Reshaping a nanobody against a Paenibacillus glyoxalase-family protein

The starting design is a nanobody that lies across a helix and the following loop of its target, a glyoxalase/bleomycin resistance protein/dioxygenase from Paenibacillus. All structures here are computer models, and every binding outcome is a prediction drawn from them.

Target sequence: MFLNNYSYSSFGVDDIAKAAIFYGNTLGLKVEEDGFGFKLSLNGTEVYVMPMGPHYQPAAYHVLNFDVSNIEQAVADLRQQGIAIEVIAGMEHDELGIMRGKAAGTGPDMAIFKDPSGNMLAVIEE

Starting nanobody: QVQLVETGGGLVQAGGSLRLSCAASGNINDDYNLGWYRQAPGKQRELVAAIFSGGLKVYADSVQGRFTISRDNAKNAVYLQMNSLTPEDTAVYFCNAKKIRDVIIDSDGDYWGQGTQVTVSS

Modelled complex:
Amino acid sequence: MFLNNYSYSSFGVDDIAKAAIFYGNTLGLKVEEDGFGFKLSLNGTEVYVMPMGPHYQPAAYHVLNFDVSNIEQAVADLRQQGIAIEVIAGMEHDELGIMRGKAAGTGPDMAIFKDPSGNMLAVIEE
Amino acid sequence: QVQLVETGGGLVQAGGSLRLSCAASGNINDDYNLGWYRQAPGKQRELVAAIFSGGLKVYADSVQGRFTISRDNAKNAVYLQMNSLTPEDTAVYFCNAKKIRDVIIDSDGDYWGQGTQVTVSS
């Protein structure tokens, strides 16, 4: 198979400049120019963000997940940056917008937010 | 801690040029994404240009092709060259440095200058 080869994940955006601002400026992640788009250099992984044009349709699932030690603080930090926490139809959320899977016995605690292209991202507390 | 000081603002005729400078008191090398914002009276602050630690530059549509952001790590500074100015460019311009982080739960490290006025006369 492809053992010992470099591997990475990728997702699309409809506006590369707005995406670079969101990930690099709003979220404060390391953004590096790479070909037609940019690379996010995260702890232990790299993700390529590709320009797909104005007709891009976001996936119906989270394209990037952040493991956090304190989800209440993560949600507060996101809101301080002007990022709304998404309410997902059919899911119960607390007053902070957090899905409390640990208390419900269904999974981790999770909160969802979106980038400017409508891609879903999550903060997850195991 | 980082302190940012903008200079180079002033009054200029339409069609003219200005160069804004932002001097940092702290090290703003590879650990920060840098940007210029502006705020016109009665409007919200908007991004003008950003330069990321990896060298990628992005511009607002309204300034694309007229403005150029650059950085000088040796001088611990970031610049905005503004050409072909119009009265719509009149605003207070702010320098911003945002610390790069692996974890988004820490909002520390977002630094702003006091601003420098740019006025473009018709």

Residues are numbered sequentially along each chain, without an antibody numbering scheme. The nanobody's framework and CDR2 cover the target helix around Ile21, Gly24 and Asn25. CDR1 and CDR3 meet the target loop from Leu27 to Lys30, and CDR3 continues to a hydrophobic patch around Phe66. All mutations are in the nanobody, and each candidate is built on and compared with the best design so far.

The first candidate combines Leu56→Phe in CDR2 with Ile100→Val and Ile104→Arg in CDR3. Leu56 rests on the target's Glu33 and Phe38, Ile100 on Lys30, and Ile104 on Phe66, Leu78, Phe113 and Val123. The candidate is a poorer predicted binder, with no reliable placement on the target. Putting charged arginine into a hydrophobic patch is a plausible cause, though the three effects cannot be separated.

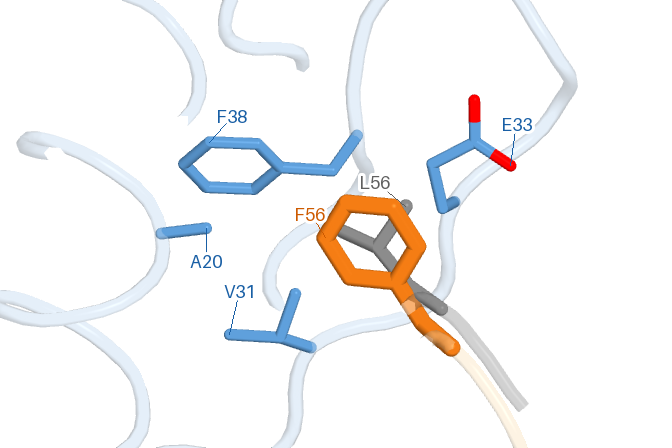
Leu56→Phe near the target's Glu33 and Phe38, with the old side chain gray, the new one orange and target residues blue. Here and below, any dashes link polar atoms that lie close in one sampled model; the description keeps to bonds found in a majority of the models.

Another combination is Phe52→Leu, Ile100→Tyr and Arg101→Asn. Phe52 in CDR2 covers the target's Ala20, Gly24 and Val31, Ile100 meets Lys30, and Arg101 hydrogen-bonds to the backbone of Leu27 and Gly28. This comes out behind in the prediction. Its position is too uncertain to read contacts from, but tyrosine may crowd the target loop, or asparagine may lack arginine's reach.

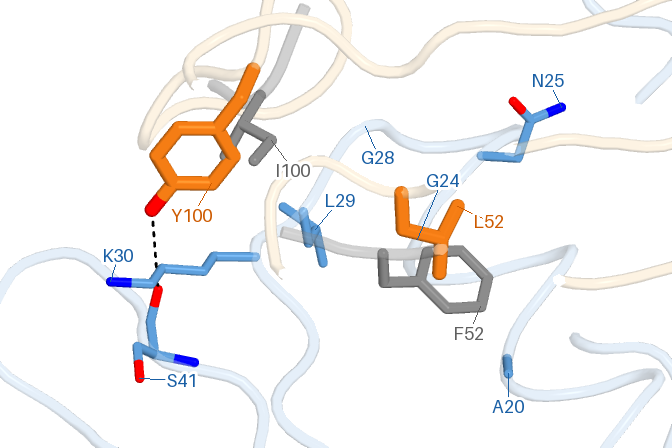
Phe52→Leu and Ile100→Tyr with the target's Ala20, Gly24, Gly28 and Lys30.

Ile100→Ala trims the side chain facing the target's Lys30 to a methyl group. The result is a better predicted binder, and the mutation is kept. Alanine still touches Lys30, while the nanobody's Arg101 gains a backbone hydrogen bond to that residue, Asp102 reaches Leu42 and Phe52 reaches Asn25. The smaller side chain may let CDR3 settle closer, despite losing the Asn96 bond to the target's Asn25 and the Ile105 contact with its Ala74.

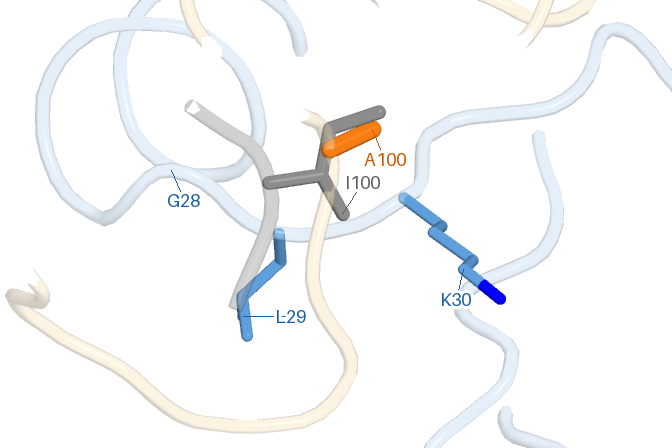
Ile100→Ala beside the target's Gly28, Leu29 and Lys30.

Phe52→Leu is now tried alone, replacing the ring that covers the target's Ala20, Gly24, Asn25 and Val31. Predicted binding is about the same, so phenylalanine stays. Leucine touches the same four residues, suggesting that the ring is dispensable, although a few neighboring contacts lapse, including the hydrogen bond from the nanobody's Asn33 to the target's Leu29.

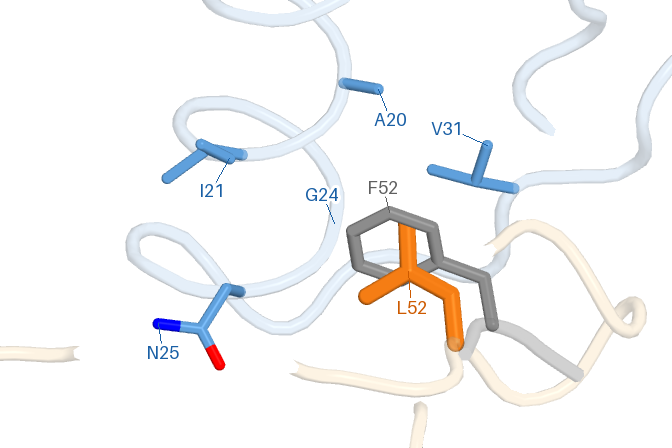
Phe52→Leu against the target's Ala20, Gly24, Asn25 and Val31.

Leu56→Val shortens the residue lying on the target's Glu33 and Phe38. It comes out behind in the prediction. Valine instead touches Val31, Glu32 and Glu33, and its short, branched shape may fill this edge of the site less well.

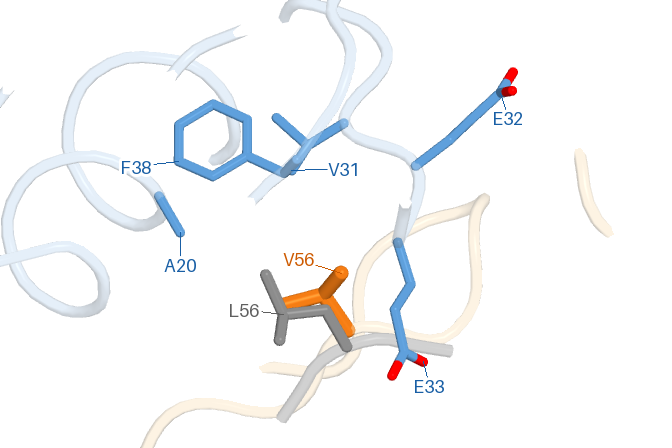
Leu56→Val near the target's Val31, Glu32, Glu33 and Phe38.

The next candidate carries Asn33→Ile, Phe52→Leu and Asp102→Leu. Asn33 in CDR1 hydrogen-bonds to the target backbone at Gly24 and Leu29, Phe52 covers the helix, and Asp102 lies against Leu42 and Asn43. This is a far better predicted binder, and all three mutations are carried forward.

Ile33 gives up the hydrogen bonds to sit on the target's Gly28, Leu52 keeps the ring's partners, and Leu102 adds Lys30. The nanobody's Ile105 also gains contact with Val68 and Ala74, while a few other contacts fade. Covering exposed glycine and the hydrocarbon stem of lysine with nonpolar groups probably helps, but this comparison cannot credit any single mutation.

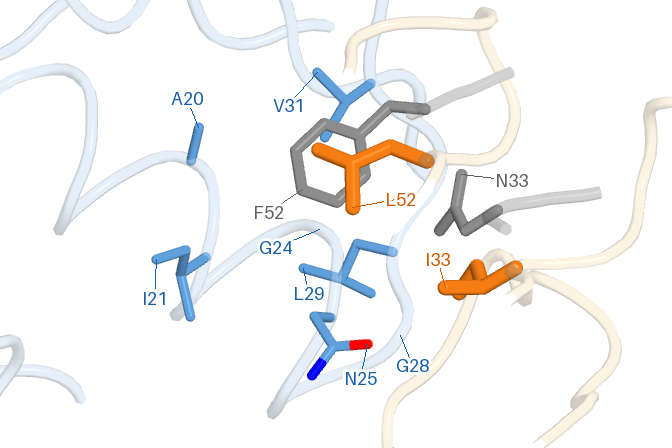
Phe52→Leu and Asn33→Ile around the target's Ala20, Gly24, Gly28 and Val31.

Tyr59→Phe removes a hydroxyl from a CDR2 residue that only grazes the target's Ile21. The prediction is essentially unchanged, and tyrosine stays. Phenylalanine is just as peripheral, so the hydroxyl seems to contribute little.

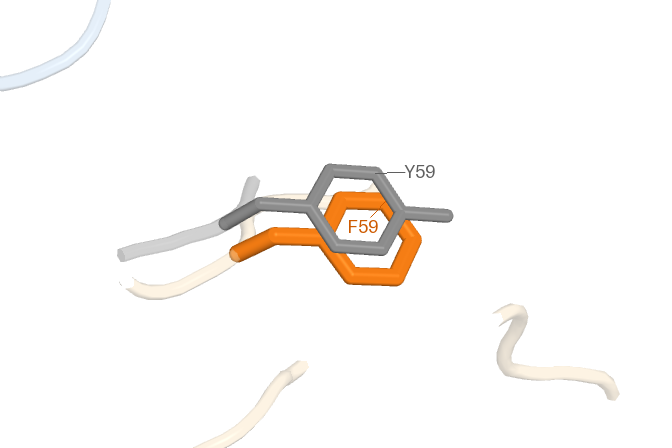
Tyr59→Phe, with no target residue near enough to draw.

Asp31→Asn neutralizes a CDR1 residue in marginal contact with the target's Lys30. The candidate comes out level and is not kept. Asparagine also just brushes the lysine, suggesting that the original charges formed no important pair.

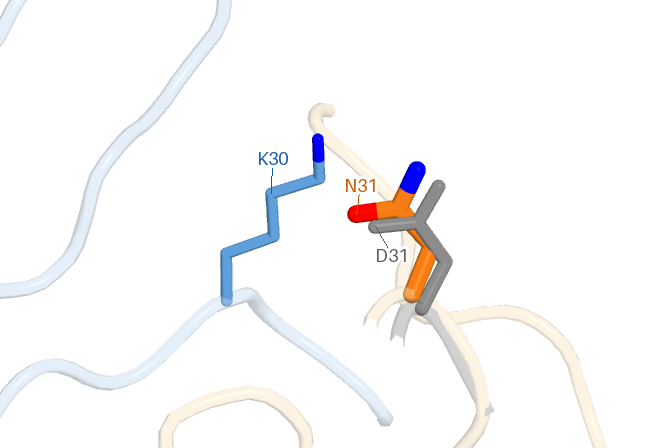
Asp31→Asn near the target's Lys30.

Val103→Thr swaps a methyl for a hydroxyl in CDR3, where valine lightly touches the target's Leu29 and Asn43. It comes out ahead in the prediction and joins the best design so far. Threonine only skims Leu29 and Phe66, so its own contacts do not explain the gain. A new hydrogen bond from the nanobody's Ser53 to the backbone of the target's Val31 may reflect slightly different seating.

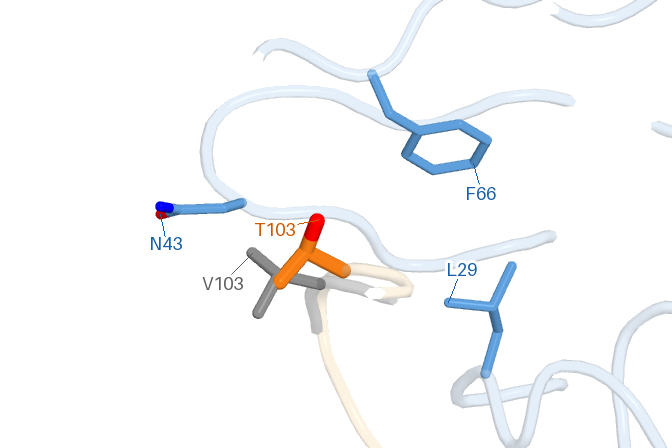
Val103→Thr near the target's Leu29, Asn43 and Phe66.

Ser53→Arg replaces that CDR2 partner of the target's Val31 with a long, charged residue. This is a much poorer predicted binder. Arginine bonds to the backbone of Gly28 and lies against Lys30, and the nanobody shifts. Its Leu47 leaves Asn25, Leu52 leaves Ala20, and Asp61 loses a salt bridge with Lys18. Making room for arginine appears to disturb the fit along the helix.

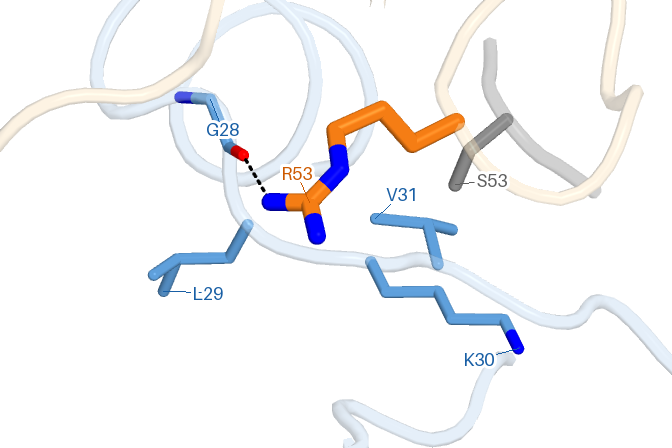
Ser53→Arg beside the target's Gly28, Lys30 and Val31.

Asp108→Glu lengthens a CDR3 residue with no lasting target contact. The prediction hardly moves, and aspartate stays. Glutamate keeps the same charge and likewise finds no steady partner.

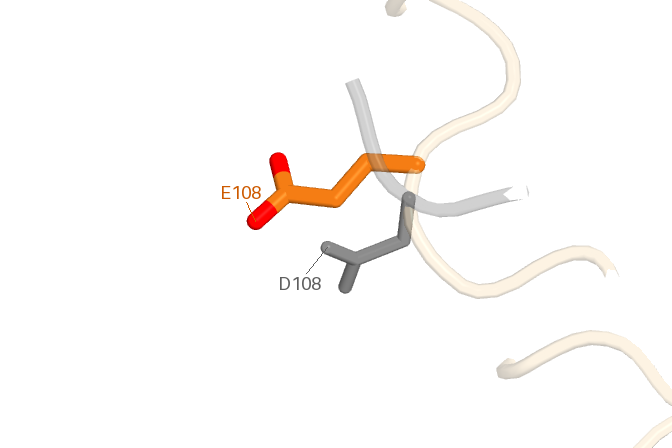
Asp108→Glu, with no target residue within drawing range.

Lys98→Tyr changes a CDR3 residue that lies along the target's Asn25 and hydrogen-bonds to its backbone. The candidate falls far behind in the prediction. Tyrosine keeps that bond but leans on Gly28 instead, and the nanobody's Leu47 loses Ile21. A flexible, positive lysine probably suits this spot better than a rigid, neutral ring, since exposed carbonyls at a helix's C-terminal end favor positive charge.

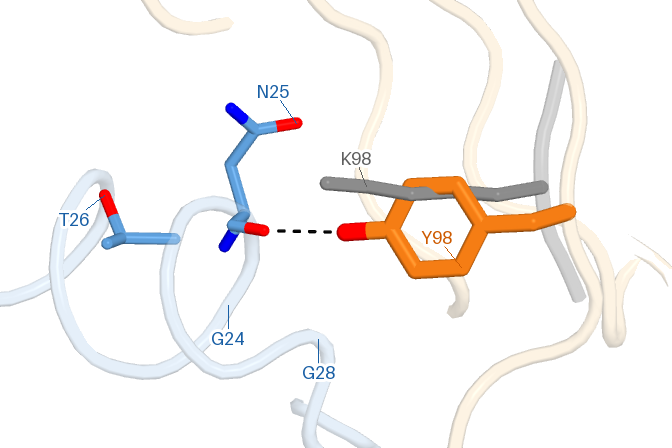
Lys98→Tyr by the target's Gly24, Asn25, Thr26 and Gly28.

Ala100→Asn, Leu102→Met and Ile105→Thr arrive together in CDR3. Ala100 touches the target's Lys30, and Ile105 touches Val68 and Ala74. Leu102 contacts Lys30, Leu42 and Asn43, and shares a backbone hydrogen bond with Asn43. Together they make a much poorer predicted binder. Asn100 merely grazes Gly28, Met102 retains only side-on contact with Asn43, and Thr105 has no steady partner. The nanobody's Ser53 also loses its bond to Val31, and Arg101 its bond to Lys30. Reduced nonpolar coverage probably loosens CDR3, though each mutation's share is unknown.

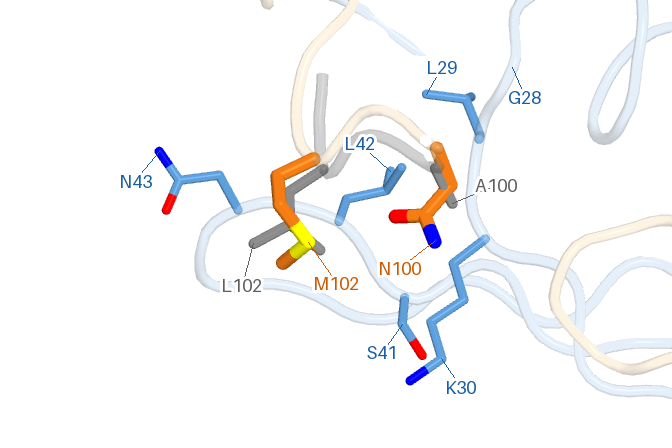
Leu102→Met and Ala100→Asn near the target's Gly28, Lys30, Leu42 and Asn43.

Ala100→Val modestly enlarges the residue against the target's Lys30. It comes out even in the prediction, so alanine stays. Valine preserves the contact, suggesting that there is room for a small nonpolar side chain but no reward for the added bulk.

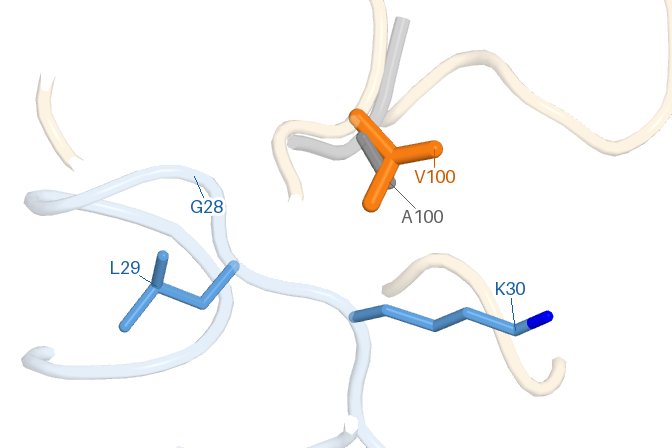
Ala100→Val beside the target's Gly28, Leu29 and Lys30.

Leu56→Trp puts a large ring where leucine now touches only the target's Glu33. Predicted binding is similar, and leucine stays. Tryptophan adds Ala20 and Phe38, yet this wider reach brings no evident benefit.

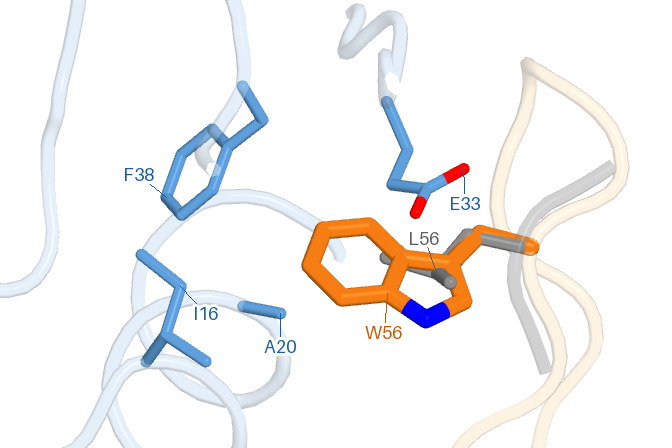
Leu56→Trp near the target's Ala20, Glu33 and Phe38.

Leu52→Phe restores the starting residue where leucine covers the target's Ala20, Gly24, Asn25 and Val31. The candidate is a far poorer predicted binder, and the model cannot place it dependably. Since these two residues were interchangeable earlier, the preference depends on context. The mutations adopted at positions 33, 102 and 103 may have produced a fit with no room for the ring.

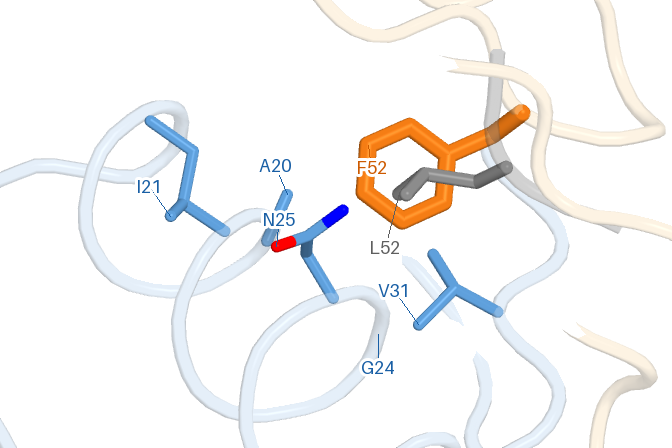
Leu52→Phe against the target's Ala20, Gly24, Asn25 and Val31.

Asp31→Ser, Leu52→Phe and Leu102→Asp form another candidate. Asp31 brushes the target's Lys30, Leu52 covers the helix, and Leu102 meets Lys30, Leu42 and Asn43. It comes out far behind in the prediction, with no trustworthy binding arrangement. Phe52 alone has that effect, so this says little about the other two mutations.

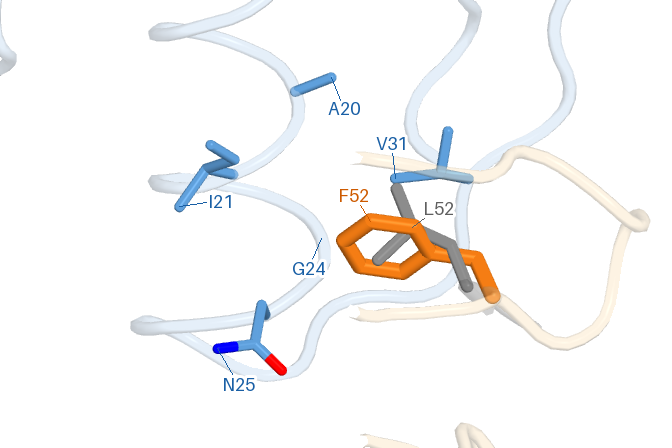
Leu52→Phe, with the variant laid onto the earlier design's pose, beside the target's Ala20, Gly24, Asn25 and Val31.

The best design overall carries Asn33→Ile, Phe52→Leu, Ile100→Ala, Asp102→Leu and Val103→Thr. It is a far better predicted binder than the start, and its interface is modeled with confidence.

Final nanobody: QVQLVETGGGLVQAGGSLRLSCAASGNINDDYILGWYRQAPGKQRELVAAILSGGLKVYADSVQGRFTISRDNAKNAVYLQMNSLTPEDTAVYFCNAKKARLTIIDSDGDYWGQGTQVTVSS

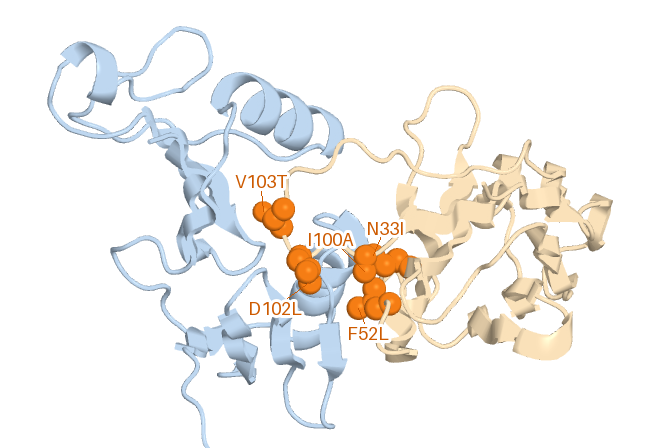
The final complex, with the target pale blue, the nanobody pale orange and side chains that differ from the start as orange spheres.

Along this target's helix, the predictions favor compact nonpolar coverage with a few polar anchors. In the final nanobody, Leu47, Leu52 and Val58 cover the helix, Tyr37 and Lys98 hydrogen-bond to the target's Asn25, and Asp61 pairs with its Lys18. Nearby, a small serine at 53 bonds to the target's Val31 backbone, and position 56 accepts leucine or tryptophan.

At the target's Gly28 and Lys30, the favored arrangement has Ile33, alanine or valine at 100, backbone bonds from Arg101, and Leu102, although the individual worth of Ile33 and Leu102 is unresolved. Threonine is preferred to valine at 103, and Ile104 and Ile105 supply nonpolar contact around the target's Phe66 and Val68. The predictions argue against arginine at 53, valine at 56, tyrosine at 98 and, once the other mutations are present, phenylalanine at 52. Polar or charged replacements at 104 and 105 also look risky, though they appear only in combinations, while conservative changes at peripheral positions 31, 59 and 108 offer no predicted gain.